# Acidic and Basic Partners on a Chaperone Surface: A Worked Example in Binder Design

The binder in this example covers a mixed patch of its target, the Tir chaperone protein (CesT) from Variovorax. Basic residues sit toward one side of the patch: target Arg20 on a helix, Lys25 in a loop and Lys41 on a strand. Beside them lie target His43, Leu48 and His108, and further along come Pro72, Ser105, Leu106 and Asp107. The surface therefore offers positive charge, histidines, a few greasy side chains and one acid.

Every structure and every verdict below is computed; nobody has measured whether any of these proteins bind.

Target sequence: MSEARSPWREQFIDLALELRRQAGKPAASFQDAPDAPIGMKFHLDGVLFQVTHLDGTGTAADRFLLRCHFGPMPADQMDDALEQALSLNLGMARSGSGVLGIDESLDHLVYSCFVSLRGATHENISEALGDLARLAHEWRAAHAVTLH

The binder is a 93-residue helical minibinder.

Starting binder sequence: SNPSEKFMREVKEKIREGLKNGDFKNADELIDYIQNKAKELGHEIEPEEVDALKRLLKRIAANPDVKKDPEIMEQIEIMLKGLDKLLKIVEAQ

Predicted starting complex, target first:
Amino acid sequence: MSEARSPWREQFIDLALELRRQAGKPAASFQDAPDAPIGMKFHLDGVLFQVTHLDGTGTAADRFLLRCHFGPMPADQMDDALEQALSLNLGMARSGSGVLGIDESLDHLVYSCFVSLRGATHENISEALGDLARLAHEWRAAHAVTLH
Amino acid sequence: SNPSEKFMREVKEKIREGLKNGDFKNADELIDYIQNKAKELGHEIEPEEVDALKRLLKRIAANPDVKKDPEIMEQIEIMLKGLDKLLKIVEAQ
């Protein structure tokens, strides 16, 4: 009967819909299951982002997972790209940021981090996404990666 | 697993199986399979997914043993043509 969403889940939904609208994509509906993960994909400056709220009712409900796809792993430069990704991870660990990993589904280098919903606004999240998109483009340029 | 991961896993498996068996007679059969799989899973196909499938086929085609097999190479060409058409469809959304 009554479907209880946490205030964090509602805040995430509002944020994700605003980010998707700013990316020029039509509104999406979310699955109406308060315990299940929900998420949304969108592009900013040709970079694929995914935001996911994993824990609609649990102890991690106040944060969401952000993934930024830097791009496909370059087959002809795989060793160099892996070495660079590991070096970037070391720097990110010192700053307390997220991690770079490989998405096996797309064979992409992907930056992943948890972002607090406490004080999150579409403005401050959009600024962070813009910074990540610039990094993704720098990585693509350094490895001559194309999306075709 | 989420619908995106399941979609890619199942499509990649079908591509590998189809190369062995010659399952696709033309580009439209591959397009139909991929679109029907996405619909079945409630999944919206992303351009990056189509690009990843193209990269998979190109890696397979780079294998010298595959290059020597004209039947497999013909299947790869059919599939790449299908993926090029699918990318246009996805980008127009």
């Amino acid at each position: 009967m009554s479907e209880a969403r946490s205030p964090w889940r509602e805040q995430f939904i509002d944020l994700a819909l605003e980010l998707r609208r700013q990316a020029g994509k039509p509104a999406a509906s979310f699955q109406d299951a308060p315990d299940a993960p929900i998420g949304m994909k969108f592009h900013l400056d040709g970079v694929l982002f995914q935001v996911t709220h994993l824990d609609g009712t649990g102890t991690a409900a106040d944060r969401f997972l952000l993934r930024c796809h830097f791009g496909p792993m370059p087959a002809d430069q795989m060793d160099d790209a892996l070495e660079q990704a590991l070096s970037l991870n070391l720097g990110m660990a010192r700053s307390g940021s997220g991690v770079l990993g490989i998405d096996e589904s797309l064979d992409h280098l992907v930056y992943s981090c948890f972002v607090s919903l406490r004080g999150a606004t579409h403005e401050n999240i959009s600024e962070a996404l813009g910074d990540l998109a610039r990094l993704a483009h720098e990585w693509r340029a350094a490895h001559a990666v194309t999306l075709h | 697993s989420n619908p995106s991961e399941k979609f890619m896993r199942e499509v990649k498996e079908k591509i590998r199986e189809g190369l062995k068996n010659g399952d696709f007679k033309n580009a439209d059969e591959l397009i139909d399979y991929i679109q029907n799989k996405a619909k079945e899973l409630g999944h919206e196909i992303e351009p990056e997914e189509v690009d990843a499938l193209k990269r998979l086929l190109k890696r397979i085609a780079a294998n010298p043993d595959v290059k020597k097999d004209p039947e497999i190479m013909e299947q790869i060409e059919i599939m790449l043509k299908g993926l090029d058409k699918l990318l246009k469809i996805v980008e127009a959304q």

In the starting model, binder helix 1 contributes Ser4, hydrogen-bonded to target Lys41, and Lys12, hydrogen-bonded to the backbone of target Ser105. A loop supplies Glu44 and Glu46. Helix 3 supplies Glu48, Glu49, Ala52, Arg55 and Arg59, the last in a salt bridge with target Asp107. Each candidate below is compared with the parent sequence, the best design so far.

## E44Q/E46K/E48R

If you make E44Q/E46K/E48R in this binder, predicted binding to the target goes down by a wide margin, and the parent sequence stays as it was. In the parent, Glu44 forms salt bridges with target Arg20 and Lys25, Glu46 lies against target Lys41, and Glu48 hydrogen-bonds to target His43 while also contacting Leu48 and His108. The model settles on no reliable placement for the three new side chains. A likely reason is charge: the candidate removes three acids and adds two bases beside a basic surface. The mutations came together, so their shares cannot be separated.

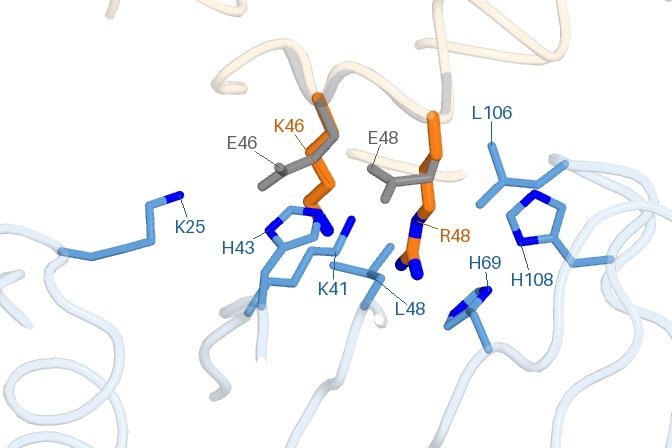
Binder mutations E48R and E46K, laid onto the parent's pose, with the old side chains gray, the new ones orange and target residues, including Lys41, His43, Leu48 and His108, blue. These views use one predicted model apiece and draw its polar contacts as dashes; only those that persist from model to model count as bonds in the text.

## E44D

With E44D, binding is predicted to deteriorate versus the parent sequence, which is kept. Glu44, in the loop before helix 3, holds target Arg20 and Lys25 through salt bridges. Asp44 has the same charge but keeps no lasting contact with the target. Aspartate is one methylene shorter, so the plausible inference is that it falls short of these partners.

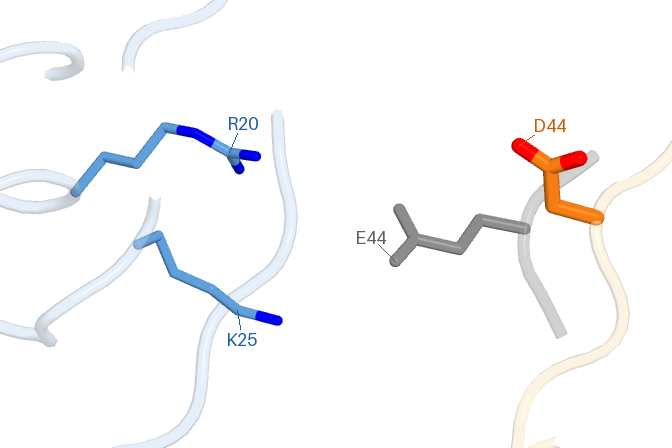
Binder mutation E44D beside target residues Arg20 and Lys25.

## E49F

Should E49F be made, recognition of the target is predicted to deteriorate, and the parent sequence is retained. Glu49, on helix 3, rests against target Leu106. Phenylalanine might seem a natural partner for a leucine, yet the model gives Phe49 no dependable position. The mutation also erases a negative charge, which may matter, although the listed contacts show no charged partner for Glu49.

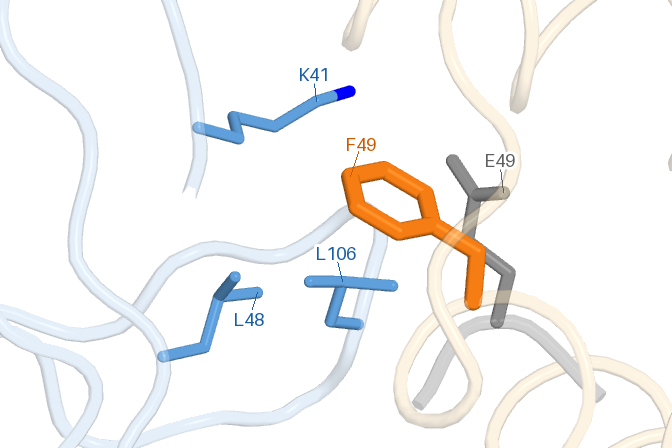
Binder mutation E49F near target residues Lys41, Leu48 and Leu106.

## E48H/R55V

If you make E48H/R55V in this binder, predicted binding goes down sharply, so neither mutation is carried forward. Glu48 bonds to target His43 and touches Leu48 and His108; Arg55, further along helix 3, lies on target Pro72 and hydrogen-bonds to the backbone of Leu106. Neither His48 nor Val55 can be placed reliably. Valine is short and nonpolar, so it cannot replace arginine's hydrogen bond, and histidine lacks glutamate's acid group. Which loss weighs more is unknown.

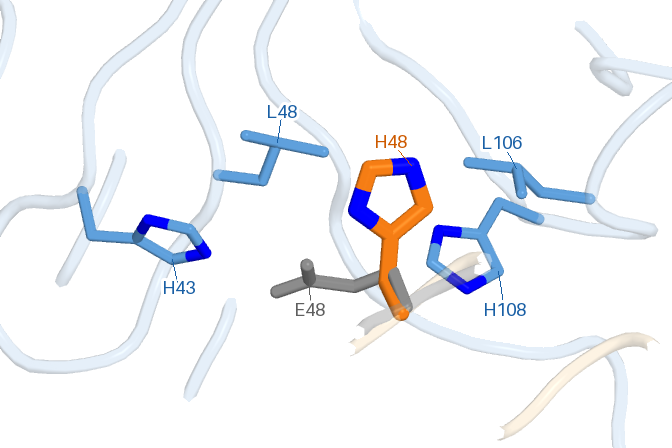
Binder mutation E48H, laid onto the parent's pose, with target residues His43, Leu48, Leu106 and His108.

## S4D/G42N/E46M

With S4D/G42N/E46M, binding is predicted to improve over the parent sequence, and all three mutations are carried forward. At position 4, on helix 1, a hydrogen bond to target Lys41 becomes a salt bridge with the same lysine. Asn42 brushes target Gln31, where Gly42 had no lasting contact. Met46 still lies against Lys41, as Glu46 did. Placing an acid opposite a lysine is sensible chemistry and may contribute, but this candidate alone cannot divide the gain among its mutations.

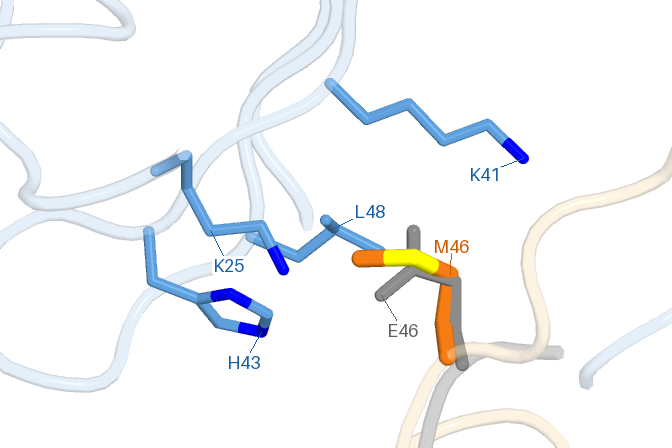
Binder mutation E46M with target residues Lys25, Lys41, His43 and Leu48.

## E49Q

Should E49Q be made, recognition of the target is predicted to deteriorate badly, and the parent sequence does not change. Glutamine is almost the same size as glutamate, and Gln49 still sits against target Leu106 in the model. The recorded contact therefore doesn't explain the loss. What has gone is the negative charge, which suggests that the charge itself is useful here, by a route the contacts do not reveal.

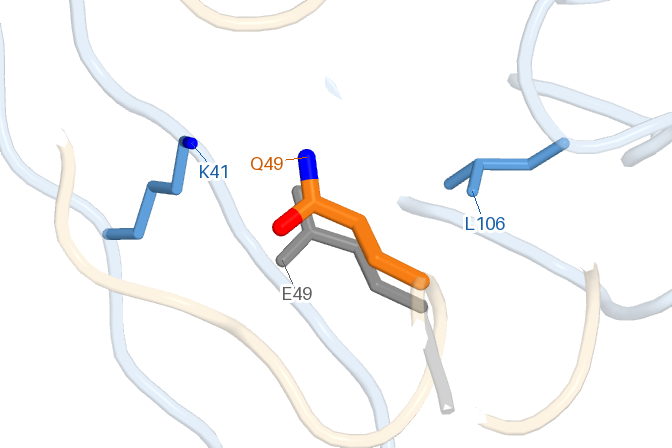
Binder mutation E49Q with target residues Lys41 and Leu106.

## D4N/E48L/A52G

If you make D4N/E48L/A52G in this binder, predicted binding to the target goes down heavily, and all three mutations are dropped. Asp4 had its salt bridge with target Lys41, Glu48 its hydrogen bond to His43 and its contacts with Leu48 and His108, and Ala52 its contact with Leu106. None of the replacements has a trustworthy placement. Asparagine and leucine both discard an acid facing basic or polar target residues, which probably hurts, while glycine removes the small methyl group of alanine. The candidate does not rank these effects.

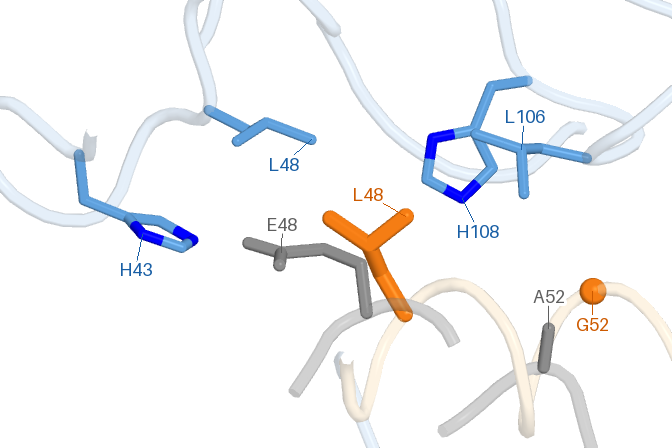
Binder mutations E48L and A52G with target residues His43, Leu48, Leu106 and His108.

## M46D

With M46D, binding is predicted to deteriorate versus the parent sequence, so Met46 stays. The contacts alone would suggest otherwise: Asp46 still touches target Lys41 and adds a salt bridge with it. The inference is that this extra charge pairing does not repay the loss of methionine's longer, nonpolar side chain. It is a useful warning that one more salt bridge in a model need not mean a better predicted binder.

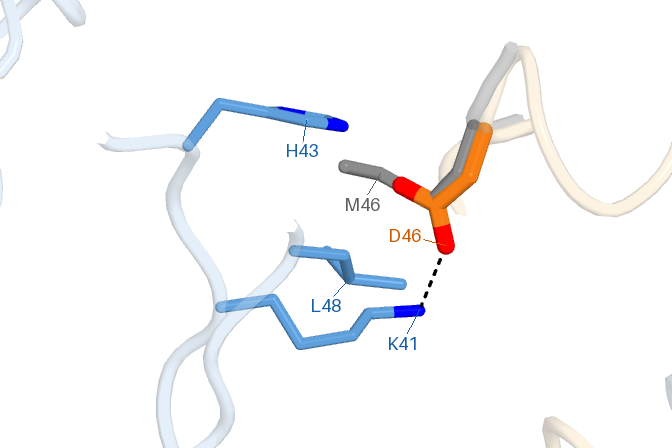
Binder mutation M46D with target residues Lys41, His43 and Leu48.

## K12M/E44Q/R55L

Should K12M/E44Q/R55L be made, recognition of the target is predicted to deteriorate by a large amount, and the parent sequence is retained. Lys12 hydrogen-bonds to the backbone of target Ser105, Glu44 pairs with Arg20 and Lys25, and Arg55 reaches Pro72 and the backbone of Leu106. The new side chains have no settled positions. Each mutation removes a charge, and methionine and leucine cannot make the side-chain hydrogen bonds they replace. That probably explains part of the drop, without showing which position dominates.

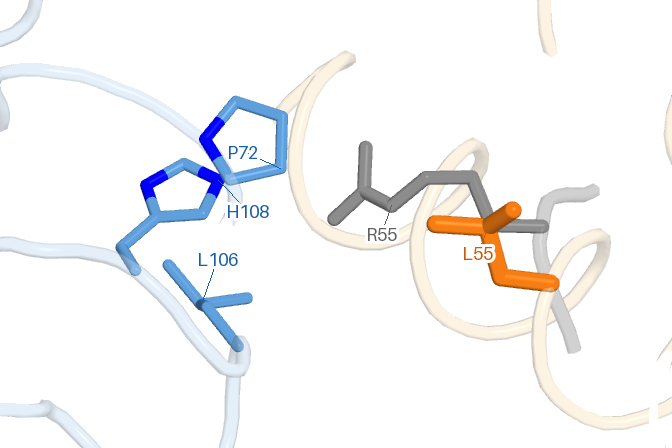
Binder mutation R55L with target residues Pro72, Leu106 and His108.

## E91L

If you make E91L in this binder, predicted binding to the target goes up, and Leu91 joins the parent sequence. Glu91, on helix 5, had no lasting contact; Leu91 just grazes target His148. More changes around it: the unchanged binder Pro47 now lies against His148, and the unchanged Asp51 hydrogen-bonds to both the side chain and the backbone of that residue. Because this mutation was made alone, the predicted gain belongs to it, perhaps largely through these new contacts near the end of the target chain.

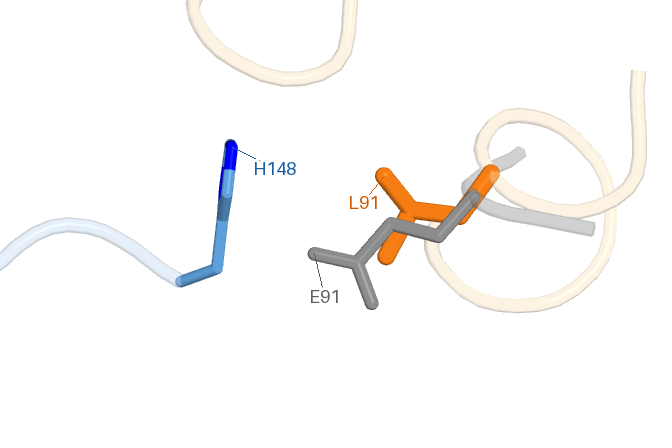
Binder mutation E91L beside target residue His148.

## E49F again

With E49F in the updated parent, binding is predicted to deteriorate strongly, and Glu49 is kept. The starting point is the same contact with target Leu106, and once more Phe49 finds no reliable place. The new parent's contacts with His148 do not make the aromatic ring acceptable. Loss of the acid remains a reasonable inference, since the similarly sized but neutral glutamine also fared poorly here.

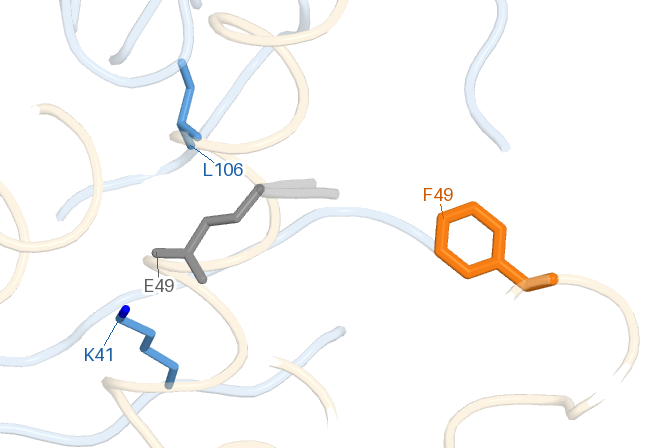
Binder mutation E49F, laid onto the parent's pose, with target residues Lys41 and Leu106.

## K6L/I45L

Should K6L/I45L be made, recognition of the target is predicted to improve, and both mutations are carried forward. Neither position, one on helix 1 and one in the loop, has a lasting target contact before or after. The one recorded gain is next door: the backbone of binder Glu44 now hydrogen-bonds to target Lys41. A subtle shift of the loop could account for this, but the contacts do not establish it, nor do they show which leucine matters.

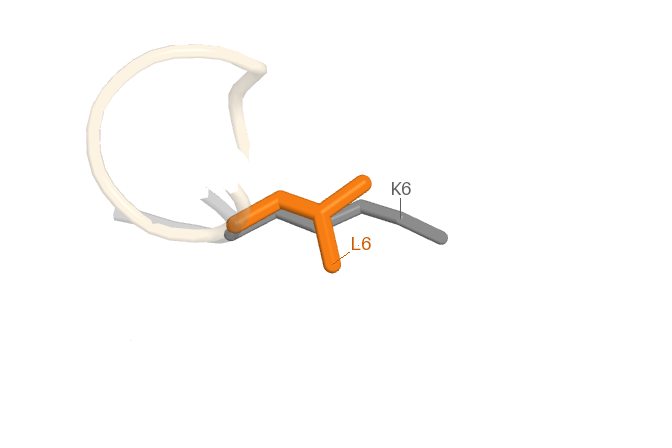
Binder mutation K6L, with no target residue close enough to be drawn.

## E49S/R55M

If you make E49S/R55M in this binder, predicted binding goes down by a wide margin, and the parent sequence stands. Glu49 gives up its place against target Leu106, and Arg55 its contact with Pro72 and its hydrogen bond to the Leu106 backbone. Neither Ser49 nor Met55 is placed dependably. Methionine is long but uncharged and cannot donate arginine's hydrogen bonds; serine is small and neutral. Both changes may contribute, and the pair leaves their shares open.

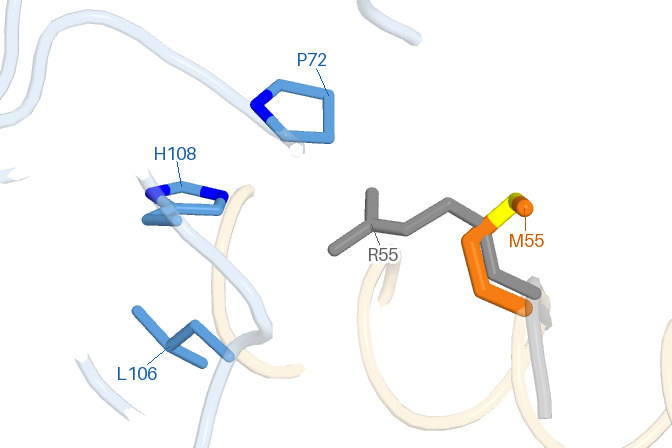
Binder mutation R55M, laid onto the parent's pose, with target residues Pro72, Leu106 and His108.

## E44Y/E49Y

With E44Y/E49Y, binding is predicted to deteriorate versus the parent sequence, and both glutamates remain. Tyr44 keeps the backbone hydrogen bond to target Lys41, which does not depend on the side chain, but the salt bridges with Arg20 and Lys25 disappear. Tyr49 still rests on Leu106. The likeliest visible cause is the lost charge pairing at position 44, though position 49 may share the blame.

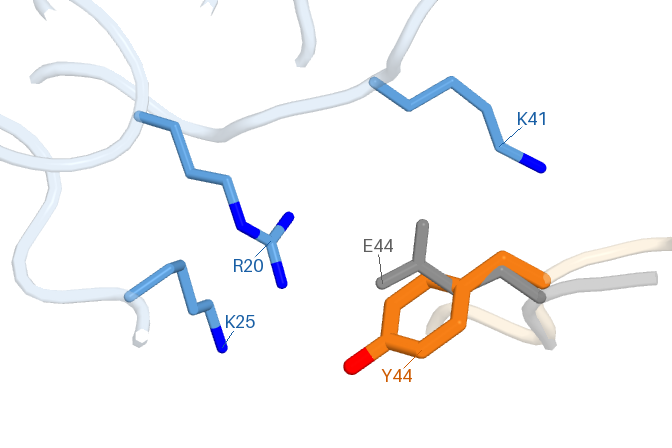
Binder mutation E44Y with target residues Arg20, Lys25 and Lys41.

## E49F once more

Should E49F be made in the current parent, recognition of the target is predicted to deteriorate greatly, and the mutation is not adopted. Glu49 touches target Leu106; Phe49 has no position the model supports. The background has changed, with leucines at binder positions 6, 45 and 91, but the same inference fits: a neutral aromatic does not replace the acid.

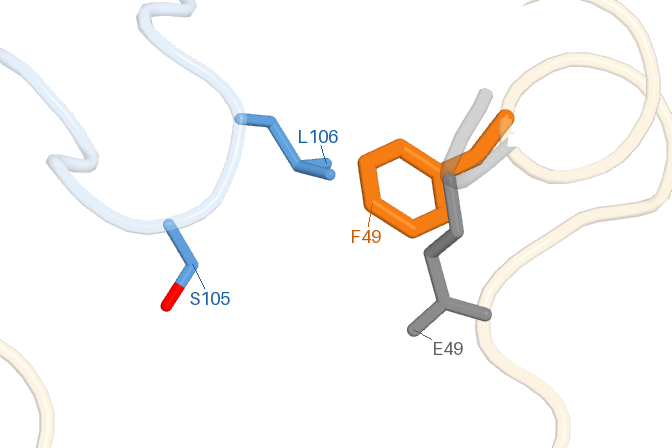
Binder mutation E49F, laid onto the parent's pose, with target residues Ser105 and Leu106.

## E13K

If you make E13K in this binder, predicted binding to the target stays put, and the parent sequence is left unchanged. Position 13 is on helix 1, and neither Glu13 nor Lys13 has a lasting contact with the target. Even a full reversal of charge seems to matter little where the side chain has no partner.

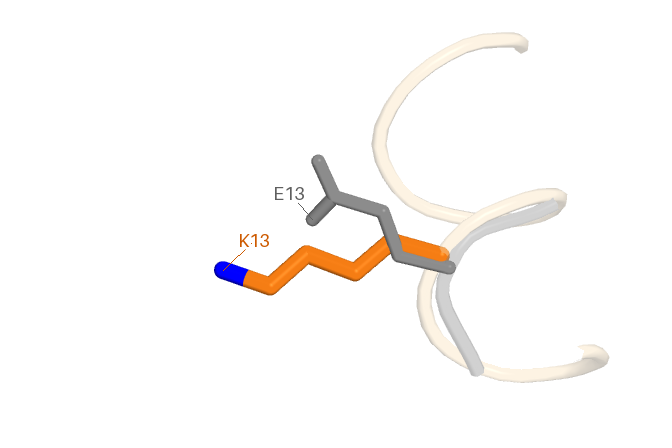
Binder mutation E13K, with no target residue close enough to be drawn.

## E48W

With E48W, binding is predicted to deteriorate severely versus the parent sequence, which keeps Glu48. That glutamate hydrogen-bonds to target His43 and contacts His43, Leu48 and His108. Trp48 offers a large aromatic surface, but the model gives it no firm placement. This mutation was tested alone, so the loss belongs to position 48. The inference is that an acid suits the neighboring histidines better than bulk does.

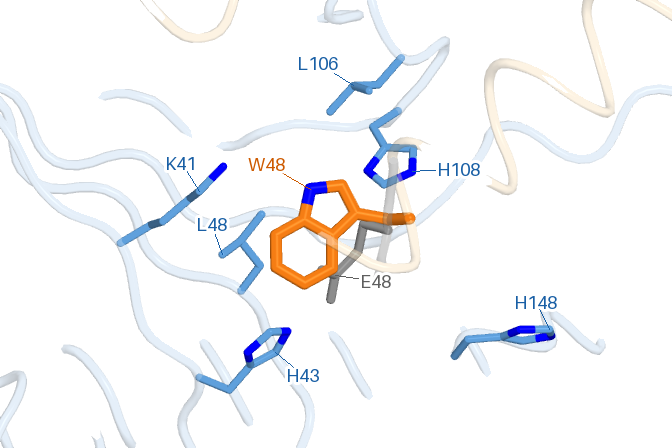
Binder mutation E48W with target residues including His43, Leu48, Leu106 and His108.

## R9K/V11I/E49F

Should R9K/V11I/E49F be made, recognition of the target is predicted to deteriorate by a large amount, and none of the three is carried forward. Arg9 and Val11, on helix 1, have no lasting target contact, and their replacements are chemically similar. Glu49 does touch target Leu106. Because E49F alone was strongly unfavorable in this same parent, it probably accounts for much of the drop, though the two helix 1 changes were never tested separately.

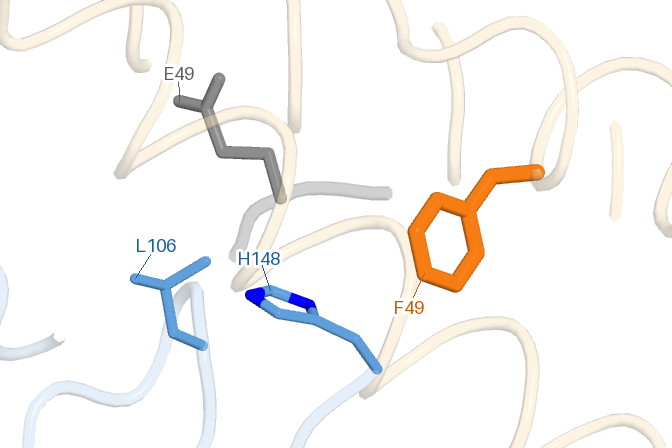
Binder mutation E49F, laid onto the parent's pose, with target residues Leu106 and His148.

## The final design

The overall best is the parent sequence that emerged from K6L/I45L. It carries S4D, K6L, G42N, I45L, E46M and E91L, and is predicted to bind far better than the starting binder.

Final binder sequence: SNPDELFMREVKEKIREGLKNGDFKNADELIDYIQNKAKELNHELMPEEVDALKRLLKRIAANPDVKKDPEIMEQIEIMLKGLDKLLKIVLAQ

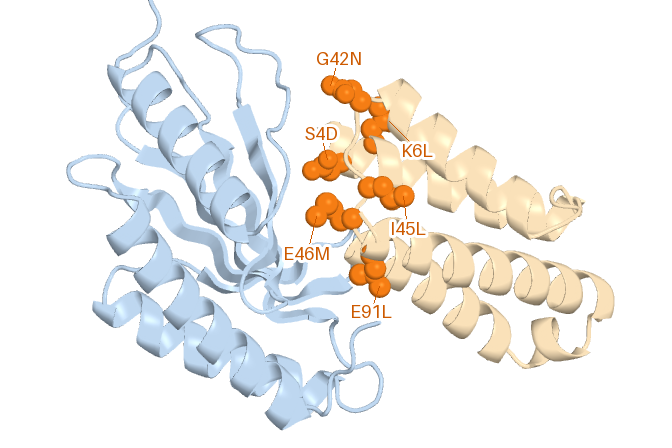
The whole final complex, with the target pale blue, the binder pale orange and the side chains that differ from the start shown as orange spheres.

## What this target wants from a binder

The predictions favor acids opposite the target's basic residues and histidines. Binder position 44 wants a glutamate to reach Arg20 and Lys25: aspartate alone is predicted to be worse, and glutamine and tyrosine appear only in losing combinations. Position 48 also favors glutamate, beside His43, Leu48 and His108. Tryptophan fails there on its own, while arginine, histidine and leucine fail in company. At position 49, glutamate outperforms phenylalanine and glutamine in single tests, so its charge seems valuable even though its recorded contact is with Leu106.

Charge is not a universal remedy. At position 46, against Lys41, methionine is favored over aspartate despite the latter's salt bridge. Aspartate at position 4 pairs with Lys41 in the final model, but its benefit was never isolated.

Basic side chains suit the other end of the site. Arg55, which touches Pro72 and bonds to the Leu106 backbone, was replaced by valine, leucine and methionine only alongside other changes, and each combination fared much worse. Lys12, bonded to the Ser105 backbone, has similarly tentative support. Arg59 pairs with Asp107 and was never varied; keeping it is prudent. Ala52 fits against Leu106, but glycine there was tried only in a losing combination.

Finally, the predictions favor engaging His148, where E91L brought binder Pro47 and Asp51 into contact. The main things to avoid are neutral or basic replacements for the key glutamates, aromatic bulk at positions 48 and 49, and the assumption that an added contact always means a better binder.